# Side-chain replacements in a minibinder against a bacterial type III effector

The target was a bacterial type III effector, or possibly one domain of it: MPITTFINKVKTNQSVSFDDTMHIINEHYQYTPTTFSNGLGDNSVTNAAGSNEGSCKIFAFAQLNQLDQQHTLNLFGDFYHQDVLNDPDGNDHQNIRNFMQYGWEGIQFSETNSLRLK

The starting minibinder: QLPLPVTFEAIDAAGRRRRILLDRESGIFQYAYRLSPRRVALAARRDGREEETELRFASAAEADAFKEALRRVIPL

Here is the predicted structure of the unmutated complex.
């Protein structure tokens, strides 16, 4: 699937799965592990390069394509819609939970080249 | 929902049997995605390198069970 077709699905609130998101990213981009922080203040977490790579790929992809907070959350598929939303007091998937609370203001990459088009 | 830890068997792209232990403590599994009803691409990090392995399961139902269990051990 072309990137522009996938982004159009996401921007028009059509359902996408985590599998769809990983397939699009891995098909079209060369990935370089990158350190990034997520959240503000005392609740911010730092993700070292090579950790939480699903989150790293999603946030880098969504930032490149200027997706808003909700469209970006939808890229996580059932990790967001089922695992996080059905367990609001849980402590798993901290990158999703922080992004729900702080949005794009809390996201900062150490480098701007996590994803490069093939 | 299968209890963890759990082991799955699949065939890799070279035709070799692989046993995949899913547990909460390993931390090596980064993500996975479906290639076909019985085939899953699995990304794991070993020795600082991300490696993607294609796994073919005995049935679509077993691939489904694997994906459901894997979702519980992938850090995000």
């Amino acid at each position: 699937m072309p990137i522009t077709t996938f982004i159009n699905k996401v921007k028009t609130n059509q359902s996408v799965s985590f599998d769809d998101t990983m397939h699009i990213i891995n098909e079209h981009y060369q990935y370089t592990p990158t350190t990034f922080s997520n959240g503000l203040g005392d609740n911010s977490v730092t993700n070292a390069a090579g950790s939480n790579e699903g989150s790293c790929k999603i946030f880098a992809f969504a930032q490149l394509n200027q997706l808003d907070q909700q469209h970006t959350l939808n890229l996580f598929g059932d990790f967001y819609h089922q695992d996080v939303l059905n367990d609001p007091d849980g402590n798993d998937h901290q990158n999703i939970r922080n992004f729900m609370q702080y949005g794009w203001e809390g996201i900062q990459f150490s480098e701007t080249n996590s994803l490069r088009l093939k | 929902q299968l209890p963890l830890p759990v082991t799955f068997e699949a065939i890799d792209a070279a035709g070799r049997r692989r046993r995949i232990l899913l547990d909460r403590e390993s931390g090596i599994f980064q993500y996975a995605y479906r290639l076909s009803p019985r085939r899953v691409a699995l990304a794991a990090r070993r020795d600082g390198r991300e490696e993607e392995t294609e796994l073919r399961f005995a049935s679509a139902a077993e691939a489904d069970a694997f994906k459901e269990a894997l979702r519980r051990v992938i850090p995000l």

Every structure and outcome described here was computed, and none was measured in an experiment.

## Step 1: E25D/L76V

Two binder loop residues were shortened. E25 had no lasting contact, whereas the C-terminal L76 lay against target F18, G54, F76, F79 and H93 and shared a backbone hydrogen bond with Q94.

Relative to the starting design, E25D/L76V was predicted to be detrimental to binding and was dropped. D25 stayed clear of the interface. V76 made backbone bonds and touched target F79, H93 and I96, but lost F18, G54 and F76, suggesting that valine was too short for this pocket.

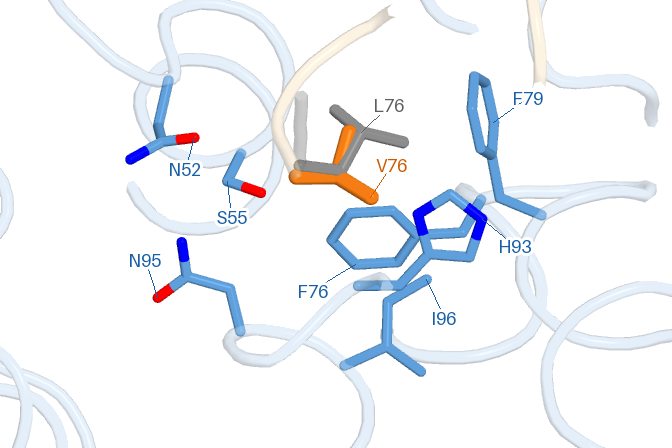
L76V, with the old side chain in gray, the new one in orange and target residues, including F76, F79 and I96, in blue. Dashes in these pictures mark polar contacts in a single prediction; the text counts only contacts that most of the models share.

## Step 2: Q30E/P75D

Binder Q30, in strand 3, rested on target E53 and hydrogen-bonded to its backbone. Binder P75, in the terminal loop, grazed target N52.

All told, the variant was predicted to bind more strongly, and it became the incumbent. E30 bonded to the target backbone at N52 and E53, and D75 did so at H93. Carboxylates are good acceptors for backbone amides, which may explain the gain, although neither replacement was tested alone.

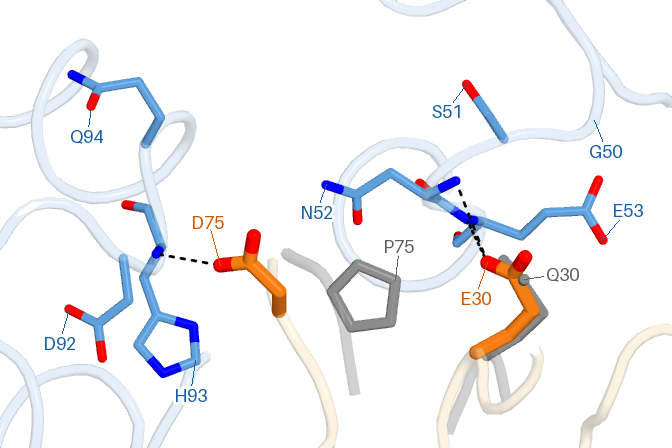
Q30E/P75D with target N52, E53, H93 and their neighbors.

## Step 3: L35Y/L76Q

Binder L35, in strand 3, only brushed target H23, while binder L76 occupied the pocket lined by target F18, G54, F76, F79 and I96.

In this variant, the binder's predicted hold was far weaker than the incumbent's. The complex could not be modelled reliably, so the new contacts were unknown. Placing a polar amide in a hydrophobic pocket was a plausible cause.

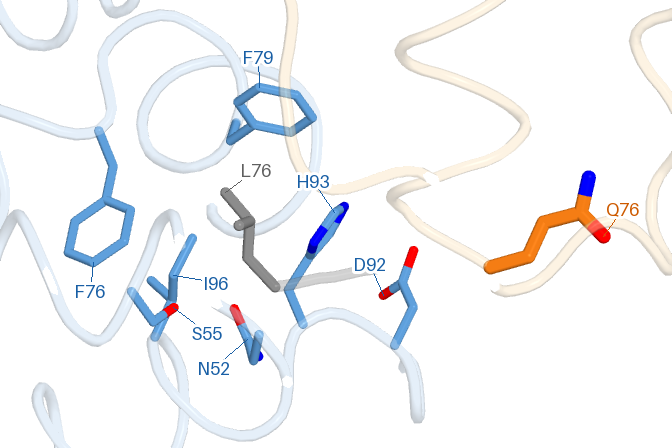
L76Q laid onto the earlier design's pose, near target F76, F79 and I96.

## Step 4: Y33R/L76V

Binder Y33, in strand 3, spanned target D19, M22, H23 and N26. Its replacement accompanied another shortening of the binder's pocket-filling leucine.

The prediction for this pair was unfavorable, and the incumbent stood. R33 touched and hydrogen-bonded to target H23. V76 reached much of the pocket but lost target G54 and the backbone bonds to Q94 and N95. A poorly seated terminus may have been responsible.

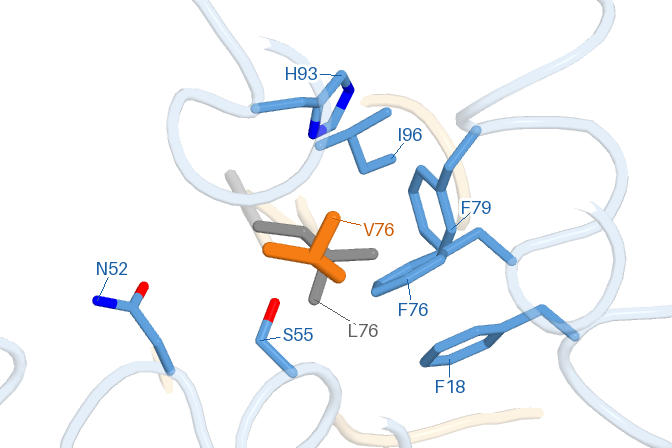
L76V among target F18, F76, F79, H93 and I96.

## Step 5: E9D/Y33R

Binder Y33, lying across target D19, M22, H23 and N26, again became arginine, this time alongside a replacement at binder E9, a strand 1 residue with no lasting contact.

Against the target, the variant was predicted to outperform the incumbent, and both replacements were carried forward. D9 remained uninvolved and R33 touched only target H23. Nearby, binder E30 gained a salt bridge to target K57, while binder Y31 left K57 and picked up target D19 and H23. This rearrangement may have helped, and the result pointed to L76V as the likelier liability in step 4.

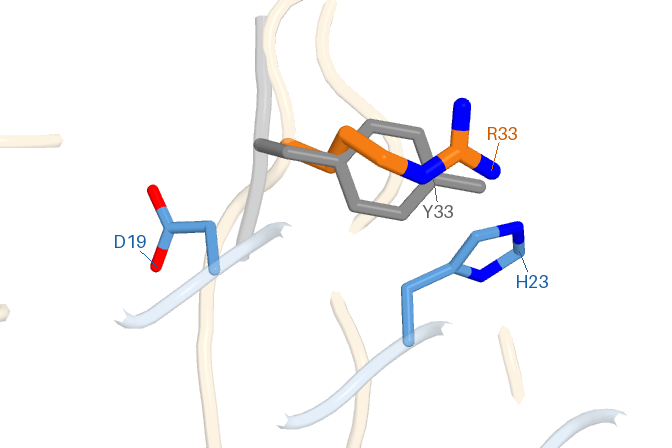
Y33R beside target D19 and H23, with the old binder laid onto the new pose.

## Step 6: A32F/R56E

Binder A32, in strand 3, lay just within reach of target D19. Binder R56, in strand 5, had no steady partner.

Relative to the incumbent, A32F/R56E was predicted to be strongly detrimental. E56 made no lasting contact. F32 met target F18, D19 and F79, but binder E30 lost its salt bridge and binder Y31 left target D19 and H23. The added ring probably disturbed the seating of the strand.

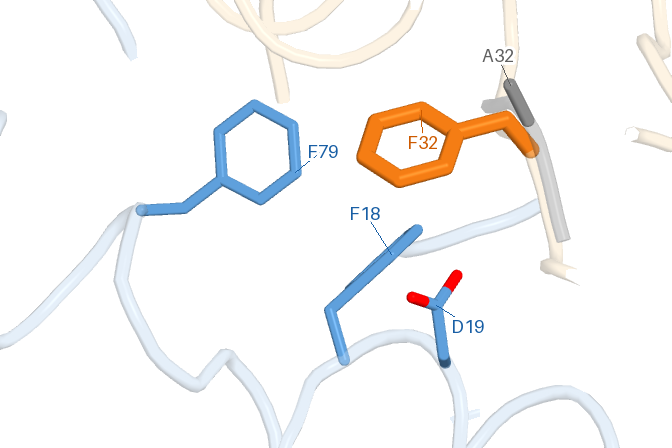
A32F with target F18, D19 and F79, the old binder laid onto the new pose.

## Step 7: R71M

In the binder's helix, R71 leaned on target F79 and formed a salt bridge with D83.

All told, R71M was predicted to bind about as well as the incumbent, which was retained. Methionine gave up the bridge, kept target F79 and added D78. Either the charge pair contributed little or the new packing made up for it.

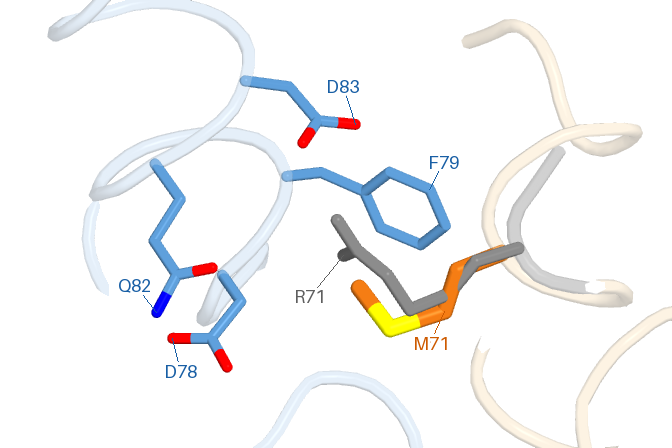
R71M near target D78, F79, Q82 and D83.

## Step 8: E30L/I74L

Binder E30 hydrogen-bonded to target N26 and paired with K57. Binder I74, in the terminal loop, rested on target F79.

With both leucines in place, the modelled hold was far weaker than the incumbent's. L74 kept target F79 and added F18, but L30 found no steady partner. Binder F29 moved onto the target as binder Y31 lost target F18 and H23. Removing a polar anchor may have let strand 3 slip, though I74L could also have contributed.

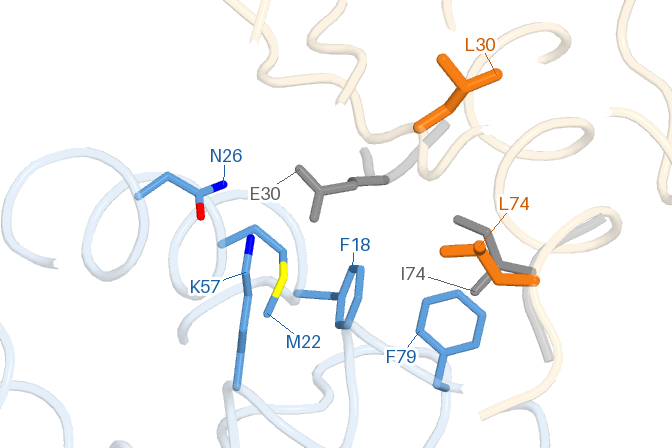
E30L/I74L with target F18, M22, N26, K57 and F79.

## Step 9: K67I/L76G

K67, in the binder's helix, formed a salt bridge with target D19, and binder L76 filled the hydrophobic pocket.

The computed effect was highly unfavorable relative to the incumbent, and no dependable bound arrangement emerged. Isoleucine carries no charge and glycine has no side chain to bury, so two attachments were presumably lost together.

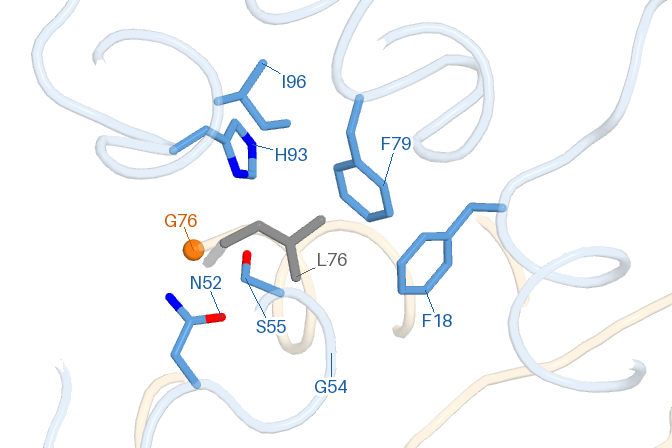
L76G laid onto the earlier design's pose, near target F18, G54, F79 and I96.

## Step 10: E50L

Binder E50, in strand 5, lay against target N26 and formed a salt bridge with K57.

Against the target, E50L was predicted to perform far worse than the incumbent. Leucine only skimmed those two residues. Binder Y31 also lost target H23, and binder R45 lost the target's own Y31. This single replacement suggested that a carboxylate beside target K57 steadied the surrounding interface.

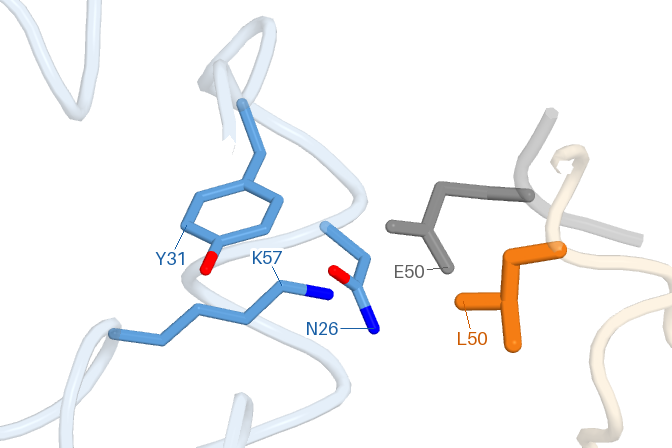
E50L beside target N26, Y31 and K57.

## Step 11: L76I

Binder L76 sat in the pocket, its backbone bonded to target H93, Q94 and N95. The replacement kept its size but moved the branch point.

L76I was predicted to be strongly detrimental relative to the incumbent. Isoleucine retained the packing partners, but its backbone now bonded to target S55, H93 and N95. Farther away, binder E30 lost its salt bridge and binder Y31 lost target D19 and H23. Branching next to the backbone may have forced the binder to sit differently.

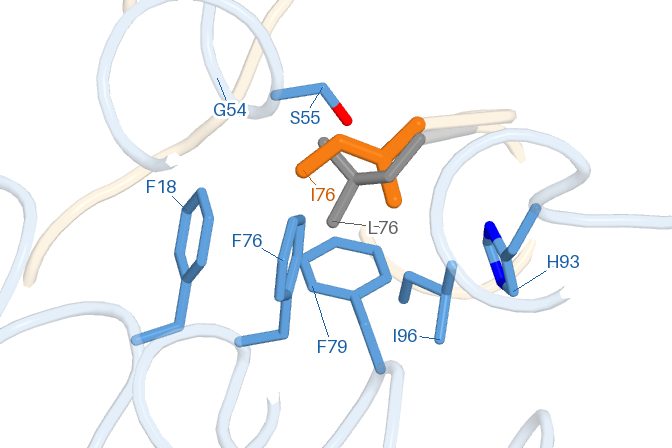
L76I among target F18, S55, F76, F79 and I96.

## Step 12: K67I/L76V

Binder K67, the partner of target D19, again became isoleucine, now with valine replacing the binder's pocket leucine.

All told, the variant was expected to bind far more weakly than the incumbent. I67 had no lasting contact, and V76 lost target G54 and the bonds to Q94 and N95. The drop exceeded those of the earlier valine variants, hinting that the salt bridge mattered, although the backgrounds differed.

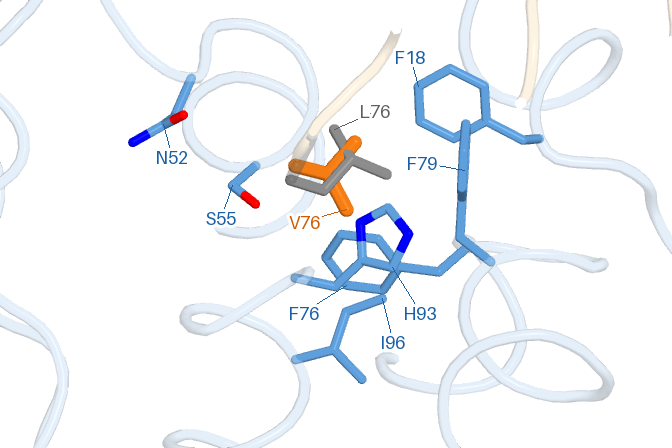
L76V with target F18, F76, F79, H93 and I96.

## Step 13: A14R/Y31R

Binder A14 lay in a loop without a steady partner. Binder Y31, in strand 3, covered target F18, D19, M22 and H23.

In this variant, the predicted hold was far weaker than the incumbent's. R14 stayed out of contact. R31 kept only target M22 and approached K57, whose bridge to binder E30 disappeared. Lost ring packing and repulsion between positive charges were plausible causes.

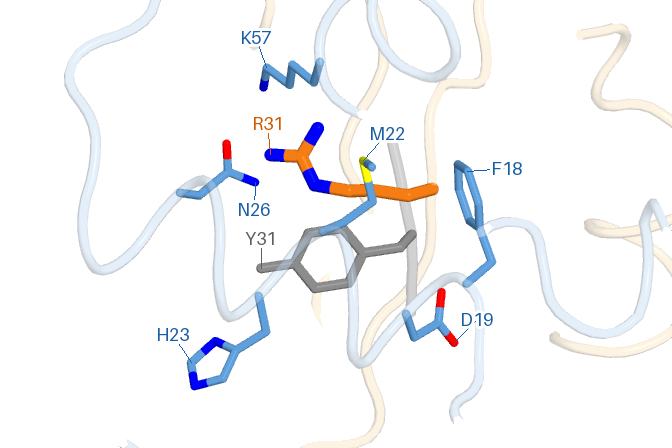
Y31R with target F18, D19, M22, H23 and K57.

## Step 14: A43Y

Binder A43, in strand 4, had no lasting contact with the target.

The prediction for A43Y was favorable, and the variant became the incumbent. The tyrosine only grazed target H23, so the contacts did not readily explain the gain.

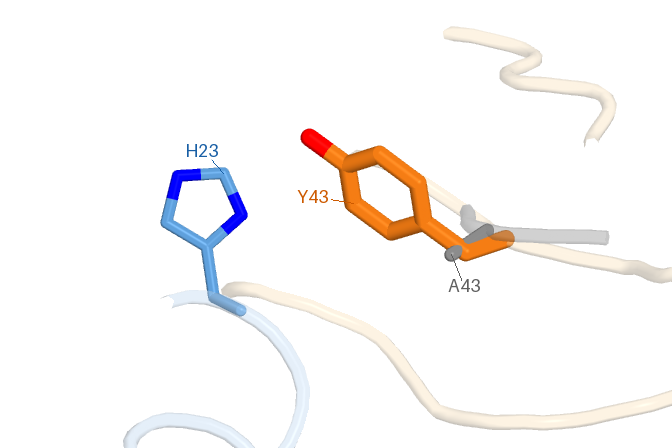
A43Y beside target H23.

## Step 15: A32R

In the new incumbent, binder A32 hydrogen-bonded through its backbone to target D19.

Against the target, A32R was predicted to perform far worse. Despite its complementary charge, arginine scarcely reached target D19, and the backbone bond was gone. Together with step 6, this suggested that the position needed a small residue.

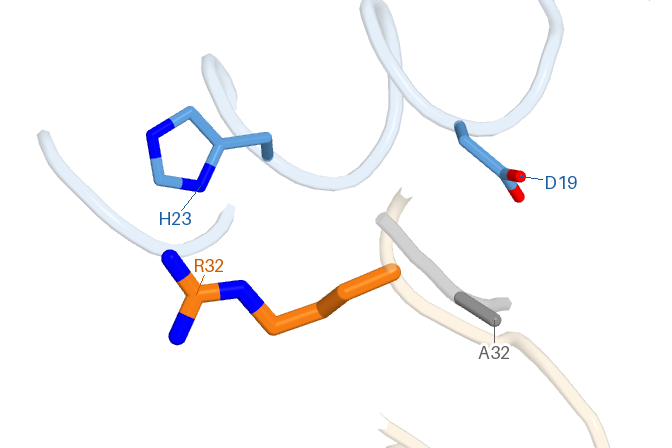
A32R near target D19 and H23.

## Step 16: E30I/R45I

Binder E30 touched target M22 and paired with K57. Binder R45, in strand 4, rested on target Y31 and paired with target E53, close to the like-charged K57.

Relative to the incumbent, E30I/R45I was predicted to be strongly detrimental. I30 had no steady partner, and I45 merely brushed target N26, E53 and K57. As in step 8, binder F29 moved in while binder Y31 lost contacts. Nonpolar side chains seemed poorly suited to this charged patch, though the two effects could not be separated.

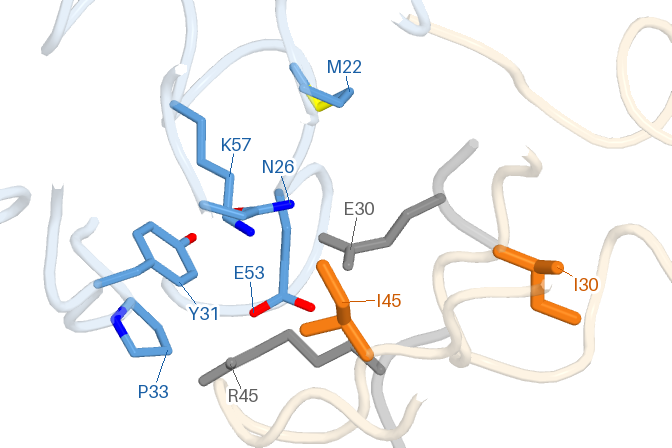
E30I/R45I with target M22, N26, Y31, E53 and K57.

## Step 17: Y31R

Binder Y31, now replaced alone, lay over target F18, D19, M22 and H23 and hydrogen-bonded to that histidine.

All told, Y31R was predicted to bind far more weakly than the incumbent. Arginine kept target F18 and M22 but lost D19 and H23, and binder E30 again lost its salt bridge. A flexible cation apparently could not stand in for the flat ring.

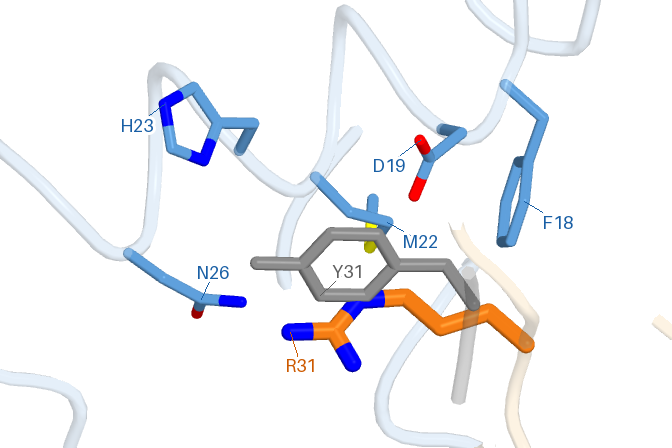
Y31R among target F18, D19, M22, H23 and N26.

## The final design: E9D/Q30E/Y33R/A43Y/P75D

The best design came from step 14 and was predicted to bind far better than the start, with a confidently modelled interface.

Its sequence: QLPLPVTFDAIDAAGRRRRILLDRESGIFEYARRLSPRRVALYARRDGREEETELRFASAAEADAFKEALRRVIDL

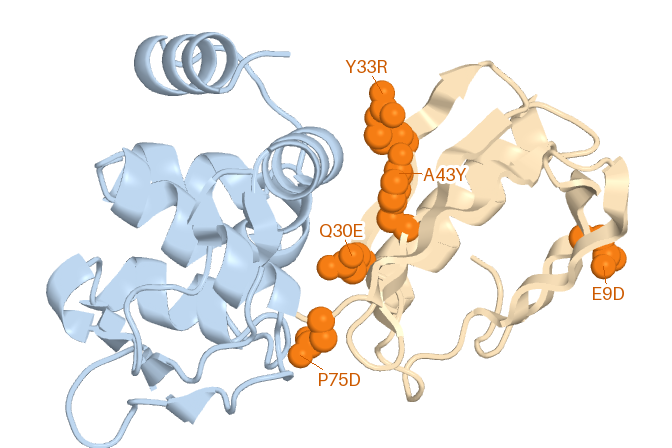
The final complex, with the target in pale blue, the binder in pale orange and side chains that differ from the start as orange spheres.

The predictions favored leucine at binder position 76, seated among target F18, G54, F76, F79 and I96. Every variant with a shorter, polar or differently branched residue there fared worse. Beside it, binder D75 bonded to the backbone of target H93, while binder I74 and R71 covered target F79, with methionine serving about equally at 71.

Along the binder's sheet, they favored tyrosine at 31 against target F18, D19, M22 and H23, and a small residue at 32. Arginine at 33 was compatible with target H23, and tyrosine at 43 helped for reasons that remained unclear.

Around this packing, they favored complementary charges: binder E30 and E50 facing target K57, binder R45 facing target E53, and binder K67 facing target D19. Only E50 was tested alone, but every variant that made one of these four nonpolar was predicted to bind far more weakly. The changes to avoid were therefore removing those charges, adding bulk at binder 32, and replacing the binder's ring at 31 or its leucine at 76.